A binder for this site on the RNA pyrophosphohydrolase of Campylobacter jejuni subsp. doylei faces a mixed surface, where arginines and lysines lie among acidic groups, aromatic rings and exposed backbone. It has to cover the greasy parts without burying polar groups that have no partner. All structures and binding effects described here are predictions from computer-modelled interfaces, not measurements.

The target sequence is MENEKNYRPNVAAIVLSSSYPFECKIFIAKRSDMDNIWQFPQGGIDKGESAKNALFRELKEEIGTDEVEIIAEYPEWLSYDFPGKIVKKMYPYDGQIQKYFLVRLKHGATININTKHPEFDDYQFVSVKQIFEMINHFKKNIYVKVIKYFEEKGYI

The starting design, a helical minibinder of 68 residues, is SYREELEEEFESMTRKELIKKLKADGMIDLDDVLDDDEDIDEVLDDVEKMSKESLIYELVYIYVSSKQ

Predicted starting complex, target first:
Amino acid sequence: MENEKNYRPNVAAIVLSSSYPFECKIFIAKRSDMDNIWQFPQGGIDKGESAKNALFRELKEEIGTDEVEIIAEYPEWLSYDFPGKIVKKMYPYDGQIQKYFLVRLKHGATININTKHPEFDDYQFVSVKQIFEMINHFKKNIYVKVIKYFEEKGYI
Amino acid sequence: SYREELEEEFESMTRKELIKKLKADGMIDLDDVLDDDEDIDEVLDDVEKMSKESLIYELVYIYVSSKQ
Repeated sequence: MENEKNYRPNVAAIVLSSSYPFECKIFIAKRSDMDNIWQFPQGGIDKGESAKNALFRELKEEIGTDEVEIIAEYPEWLSYDFPGKIVKKMYPYDGQIQKYFLVRLKHGATININTKHPEFDDYQFVSVKQIFEMINHFKKNIYVKVIKYFEEKGYI
Repeated sequence: SYREELEEEFESMTRKELIKKLKADGMIDLDDVLDDDEDIDEVLDDVEKMSKESLIYELVYIYVSSKQ
């Protein structure tokens, strides 16, 4: 009943190019503050905000557009922990719990990562195989689980 | 086991390599949630001071948590 850990609610997006389903290319972006770290867009859910509203807000904030259509959702919330020893004194959360969406860019949508508070300094649309080659951090475990689910369901 | 595979992999790395890896993996989402630049600097300084054993422990911890 009482949770041993406190997780920050978060949304993450697997963003398909507007050429979907003719091509299955997925947006991935490189962190501006870290060398060779590529990730999907993601961000915290504000108090009183739905996951869908957070999705659109975070996409506009991070990649400059919220012009997407939702194709599917991963059916579970997925959690991971922050480094416990490093942050335990300064932080109310033990990790994040994330809702994953599969979305498609609408035709004419323009990506602009040069936002007011830029998180990324590069991006690409790549195949699923290339995603697994580009990710070399702990979140790969989560990305693989989510992508395999969408493959099994026939979306990608 | 996955934990044992991780421990073996990280033990084969130098302390310098492990510092770089924990800074990358451990901070990937923390700077989005830490409110204060001084807190970020403290975390980075703390990582620099960690023993190899502690670095491996923290990396294994976050990797195992993300698998579940």

Each variant is built on the current lead, the best design so far, and compared with it. Replacements are always in the binder.

The first variant combines K21->Q in helix 2 with E58->W and S65->R in helix 4. K21 grazes target N136, E58 hydrogen-bonds to the backbone of target G84 and K85, and S65 to that of target D81. Predicted affinity is much lower, and the binder cannot be placed reliably. Bulky side chains may fit poorly so close to the target backbone, though no replacement is tested alone.

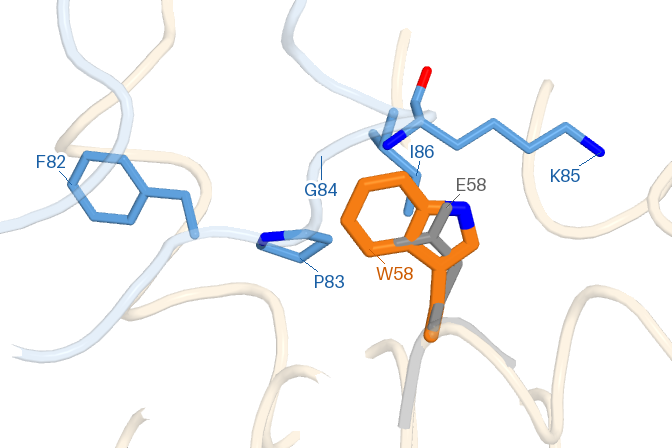
E58->W is overlaid on the earlier pose near target P83, G84 and K85, with the old side chain gray, the new one orange and target residues blue. Throughout, dashed lines are the polar contacts of just the one model drawn; only those that persist from model to model count as bonds in the text.

The next variant makes G26->L in helix 2 and I62->L, S65->T and K67->F in helix 4. G26 brushes target P83 and I62 rests on it, while S65 bonds to target D81 and K67 lies against target N141. Predicted affinity is higher, and all four replacements enter the current lead. L26 covers target P83 and I86, L62 meets target F138, and T65 has no steady partner. F67 settles among target L78, Y80, F138 and I142. Added nonpolar burial probably helps, but the credit cannot be divided.

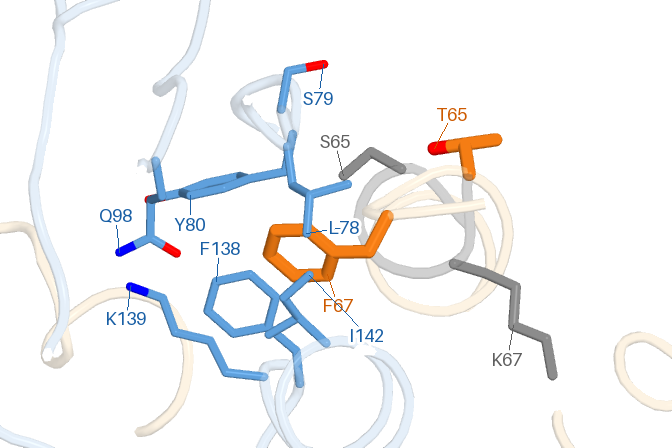
K67->F and S65->T are shown with target L78, S79, Y80, F138 and I142.

K21->M alone removes the charge from the lysine that grazes target N136. This gives lower predicted affinity. The methionine finds no lasting contact, and binder D32 loses its salt bridge to target R8. The local contacts do not explain that distant change.

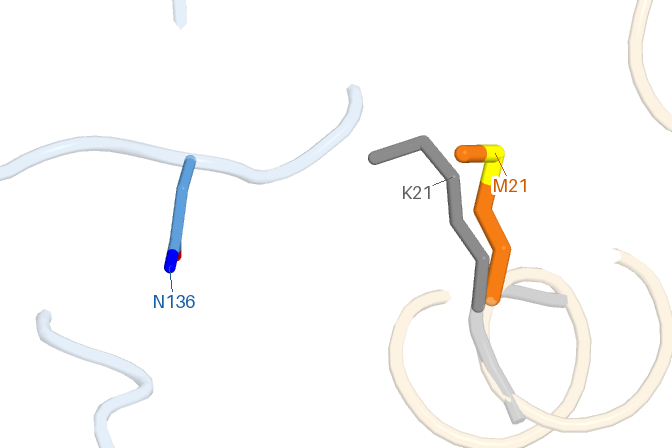
K21->M is shown beside target N136.

In helix 4, S54->E replaces a serine that only just reaches target K85. Predicted affinity rises, so E54 joins the current lead. The glutamate lies along that lysine and forms a salt bridge with it, suggesting that both length and negative charge suit this spot. The gain comes even though binder F67 gives up several of its new contacts.

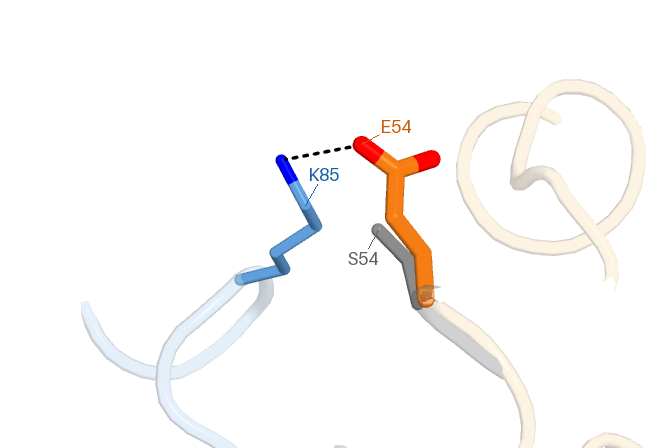
S54->E is shown beside target K85.

L30->P changes a helix 2 leucine that rests on target M90. The result is a large drop in predicted affinity. Proline merely skims target R31, and binder D31 and D32 lose their salt bridges to target R31 and R8. Proline lacks the backbone NH that a helix uses, so it probably distorts this whole stretch.

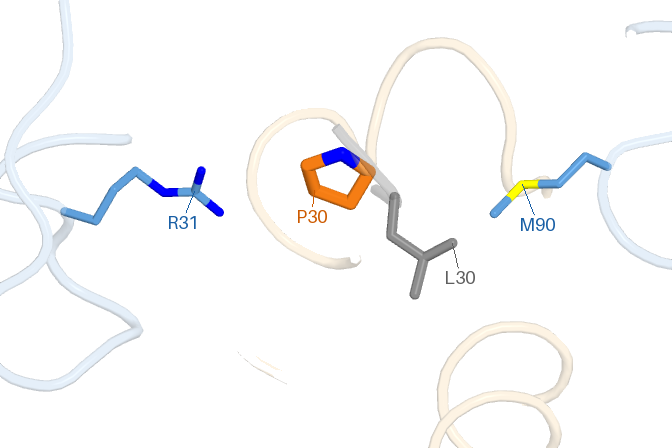
L30->P is shown with target R31 and M90.

Another variant brings together D31->K, V33->I and E58->S. In helix 2, binder D31 pairs with target R31 but sits near the like charge of target D33, and V33 touches target R8, F82, M90 and Q96. Binder E58 bonds to the backbone of target G84 and K85. Predicted affinity is higher, and the current lead takes all three. K31 forms a salt bridge with target D33, I33 keeps the valine's partners except M90, and S58 touches only target P83. Turning a repulsion into an attraction is a plausible cause, though it is not isolated.

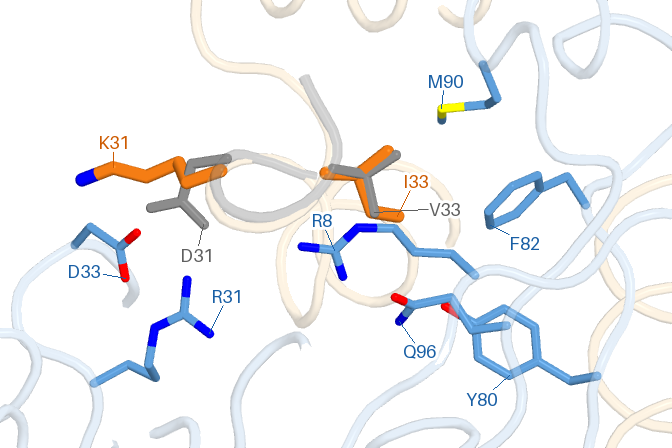
V33->I and D31->K are shown with target R8, R31, D33, F82 and Q96.

V43->A, T65->R and Q68->Y alter helix 3, helix 4 and the tail. V43 sits against target I86 and K89, T65 now bonds to the backbone of target D81, and Q68 lightly touches target L78, S79 and K145. Predicted affinity falls sharply. Y68 gains backbone hydrogen bonding with target S79, but A43 no longer reaches target I86 and R65 loses the bond to target D81. Those losses may outweigh the gain.

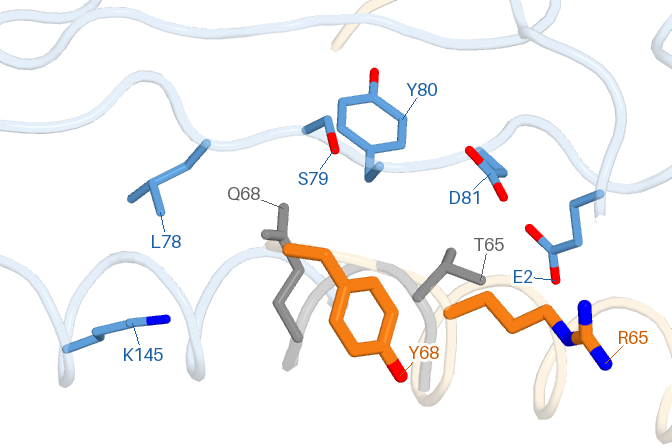
Q68->Y and T65->R are shown with target L78, S79, Y80, D81 and K145.

Next come D32->A, Y61->F, L62->V and F67->N. In helix 2, D32 pairs with target R8 and hydrogen-bonds to target N10 and the G44 backbone. Y61 bonds to target K5, L62 contacts target Y80, P83 and F138, and F67 now rests on target N141. This variant has much lower predicted affinity. A32 keeps only a backbone bond to target R8, F61 loses target K5, and V62 loses target Y80, while N67 adds a bond to target N141. Removing the aspartate's polar network is a likely part of the cost.

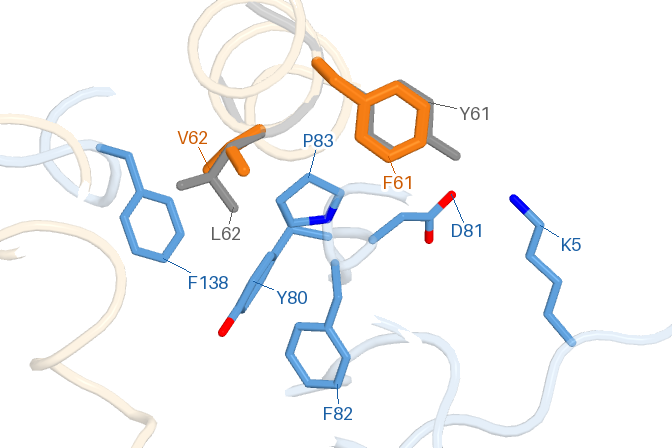
Y61->F and L62->V are shown with target K5, Y80, P83 and F138.

T65->S takes a methyl group from the threonine bonded to the backbone of target D81. Predicted affinity is essentially unchanged, and the current lead keeps T65. Serine makes the same bond, so the methyl appears to add little.

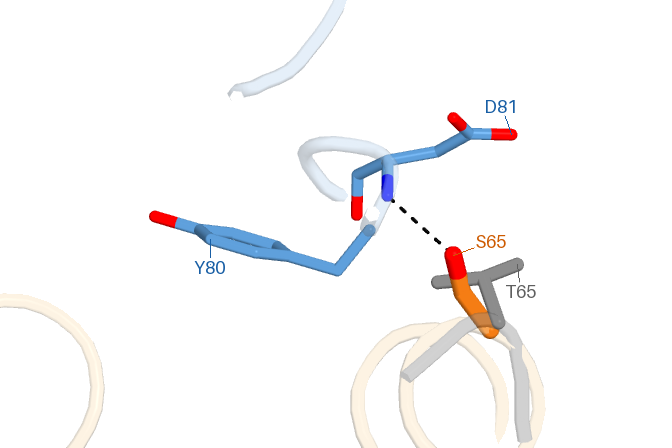
T65->S is shown with target Y80 and D81.

D25->P replaces a helix 2 aspartate that lies against target H137 and F138 and bonds to the latter's backbone. Predicted affinity is far lower. Proline still touches F138 but loses the bond, and binder I28 loses contact with target R31 and F138. As at position 30, the disturbance spreads to neighbours, which suggests a strained helix.

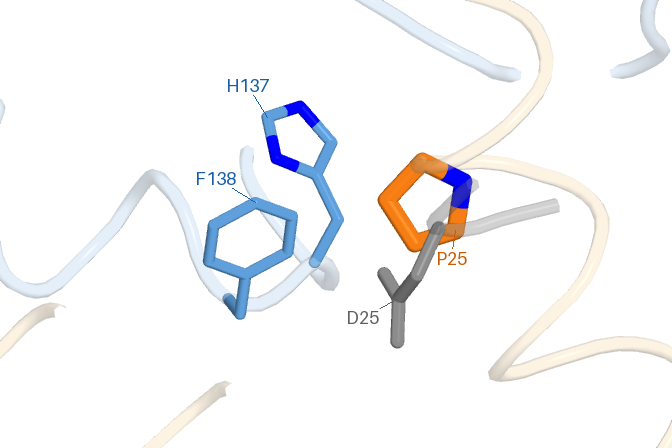
D25->P is shown with target H137 and F138.

D32->T, I33->F, V43->I and S58->D arrive together. D32 holds target R8, N10 and G44, and I33 touches target R8, F82 and Q96. V43 meets target I86 and K89, and S58 meets target P83. The combination lowers predicted affinity. F33 reaches further, to target M90 and Y93, and D58 stays on target P83, but T32 retains only the backbone bond to target R8 and I43 loses target I86. Extra aromatic contact apparently does not repay the losses.

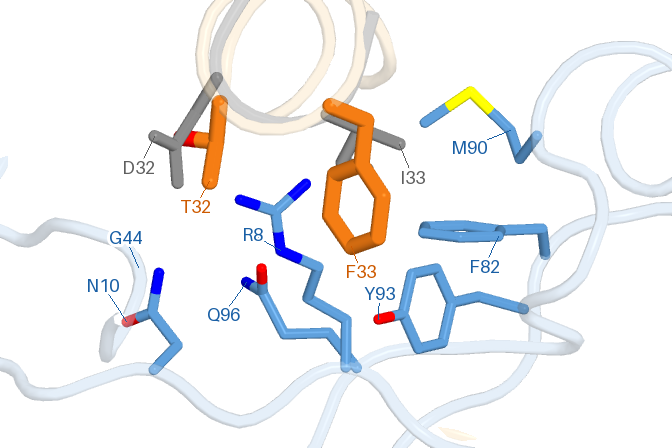
I33->F and D32->T are shown with target R8, N10, G44, F82, M90 and Y93.

The next variant carries L26->D, M27->N, D46->Q and S66->Y. L26 and M27 lean on target I86 and M34 respectively, D46 in helix 3 pairs with target K89, and S66 fits against target F138 and I142. Predicted affinity drops steeply, with no trustworthy placement of the binder. Lost hydrophobic contact, a lost salt bridge and crowding at position 66 could each contribute.

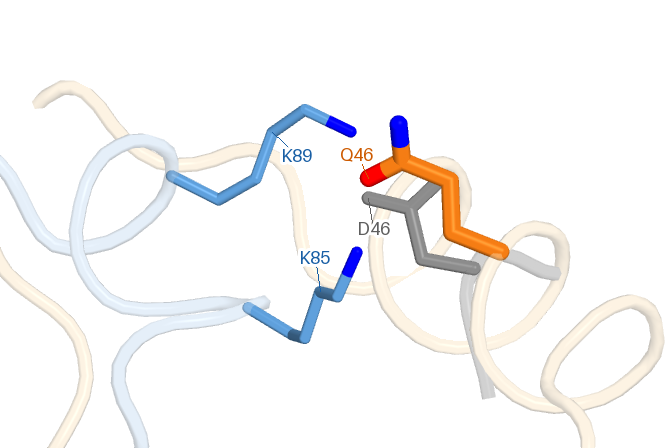
D46->Q is overlaid on the earlier pose near target K85 and K89.

V43->L, S58->E and L62->K change the valine on target I86 and K89, the serine on target P83, and the leucine among target Y80, P83 and F138. Much lower predicted affinity follows. L43 keeps its partners and binder E58 regains its original backbone bonds, but K62 loses target Y80, and binder D32 loses its salt bridge. Since earlier leads carry E58, a charge placed among nonpolar rings at position 62 is the stronger suspect.

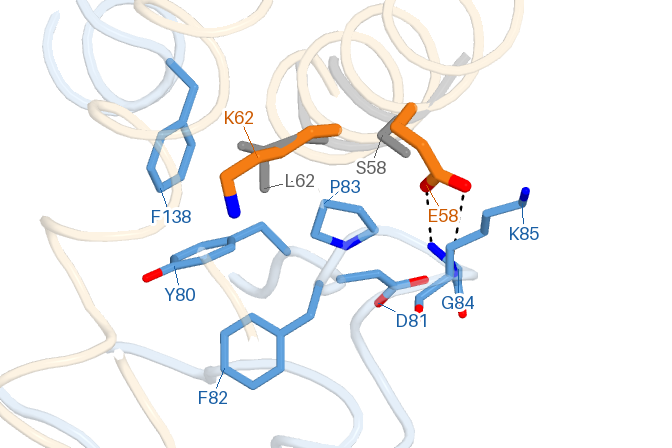
L62->K and S58->E are shown with target Y80, P83, G84, K85 and F138.

F67->Y adds a hydroxyl to the ring resting on target N141. Predicted affinity stays about level, and F67 remains. Tyrosine makes the same contact, and its hydroxyl seems to find no partner on the target.

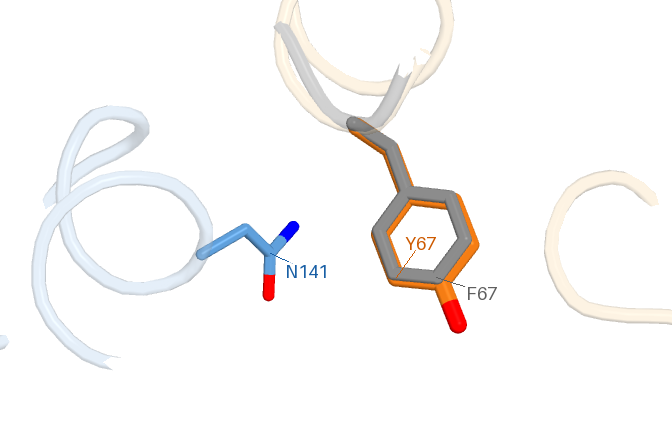
F67->Y is shown beside target N141.

D25->A, I33->Y and F67->S replace the aspartate bonded to target F138, the isoleucine on target R8, F82 and Q96, and the ring on target N141. Here predicted affinity is much lower. A25 loses its hydrogen bond, Y33 trades target F82 and Q96 for M90, and S67 still touches target N141. Binder D32 also loses its salt bridge and its bond to target G44, perhaps because the neighbouring tyrosine displaces it.

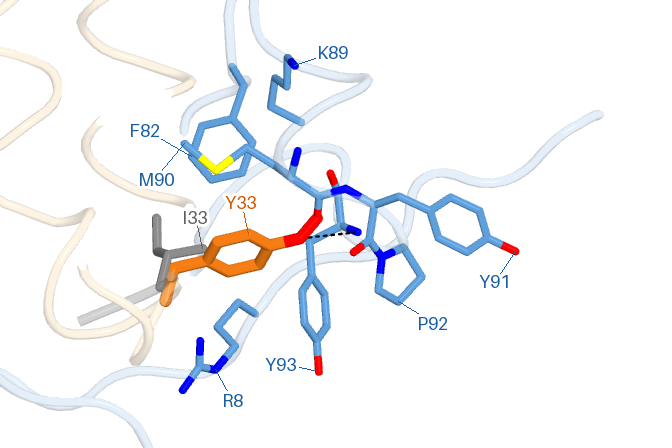
I33->Y is shown with target R8, F82 and M90.

Another variant tests I28->N, S58->Y and S66->L. In helix 2, I28 nestles against target H137, F138 and K139, while S58 touches target P83 and S66 touches target F138 and I142. Predicted affinity is far below that of the current lead, and no dependable binding arrangement emerges. Making position 28 polar may weaken its packing, and the larger side chains may not fit where the serines sit.

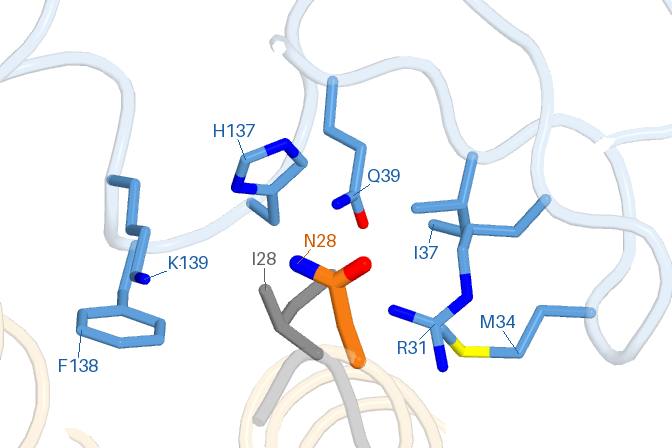
I28->N is overlaid on the earlier pose near target R31, H137, F138 and K139.

K21->R, D32->L, I33->L and L62->F change the lysine near target N136, the aspartate holding target R8, N10 and G44, the isoleucine on target F82, and the leucine on target Y80, P83 and F138. Predicted affinity declines greatly. R21 has no stable contact, L33 keeps the same partners and F62 adds target F82. L32 touches target Q42 but cannot make the carboxylate's bonds, a likely cost, and binder S66 slips off target F138 and I142.

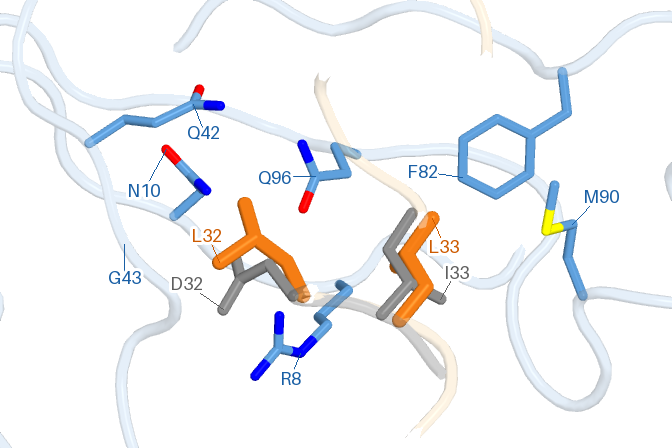
D32->L and I33->L are shown with target R8, N10, Q42, F82 and Q96.

The best design overall carries G26->L, D31->K, V33->I, S54->E, E58->S, I62->L, S65->T and K67->F. Its predicted affinity is much higher than that of the start, and its interface is modelled with confidence.

Its sequence is SYREELEEEFESMTRKELIKKLKADLMIDLKDILDDDEDIDEVLDDVEKMSKEELIYSLVYLYVTSFQ

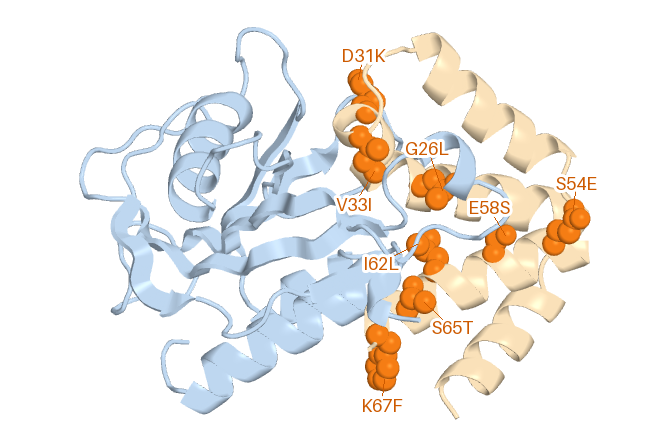
The final complex is shown with the target pale blue, the binder pale orange and side chains that differ from the start as orange spheres.

The predictions favor a binder that engages this target mainly through helices 2 and 4, with each charge matched to its local partner. Binder D29 pairs with target K139, D32 with target R8, K31 with target D33, and E54 with target K85, while helix 3 adds D46 against target K89. Of these, only E54 is tested alone, though every variant that replaces D32 has lower predicted affinity.

They also favor nonpolar side chains at binder positions 26, 28, 33, 43 and 62, facing target F82, P83, I86 and F138, and an aspartate at 25 to bond with the target backbone. Serine or threonine serves at 65, and phenylalanine or tyrosine at 67. They argue against proline at 25 or 30 and methionine at 21. Less certainly, because the evidence comes from combined replacements, they disfavor large aromatics at 33 or 58, lysine at 62, and bulky side chains at 65 or 66.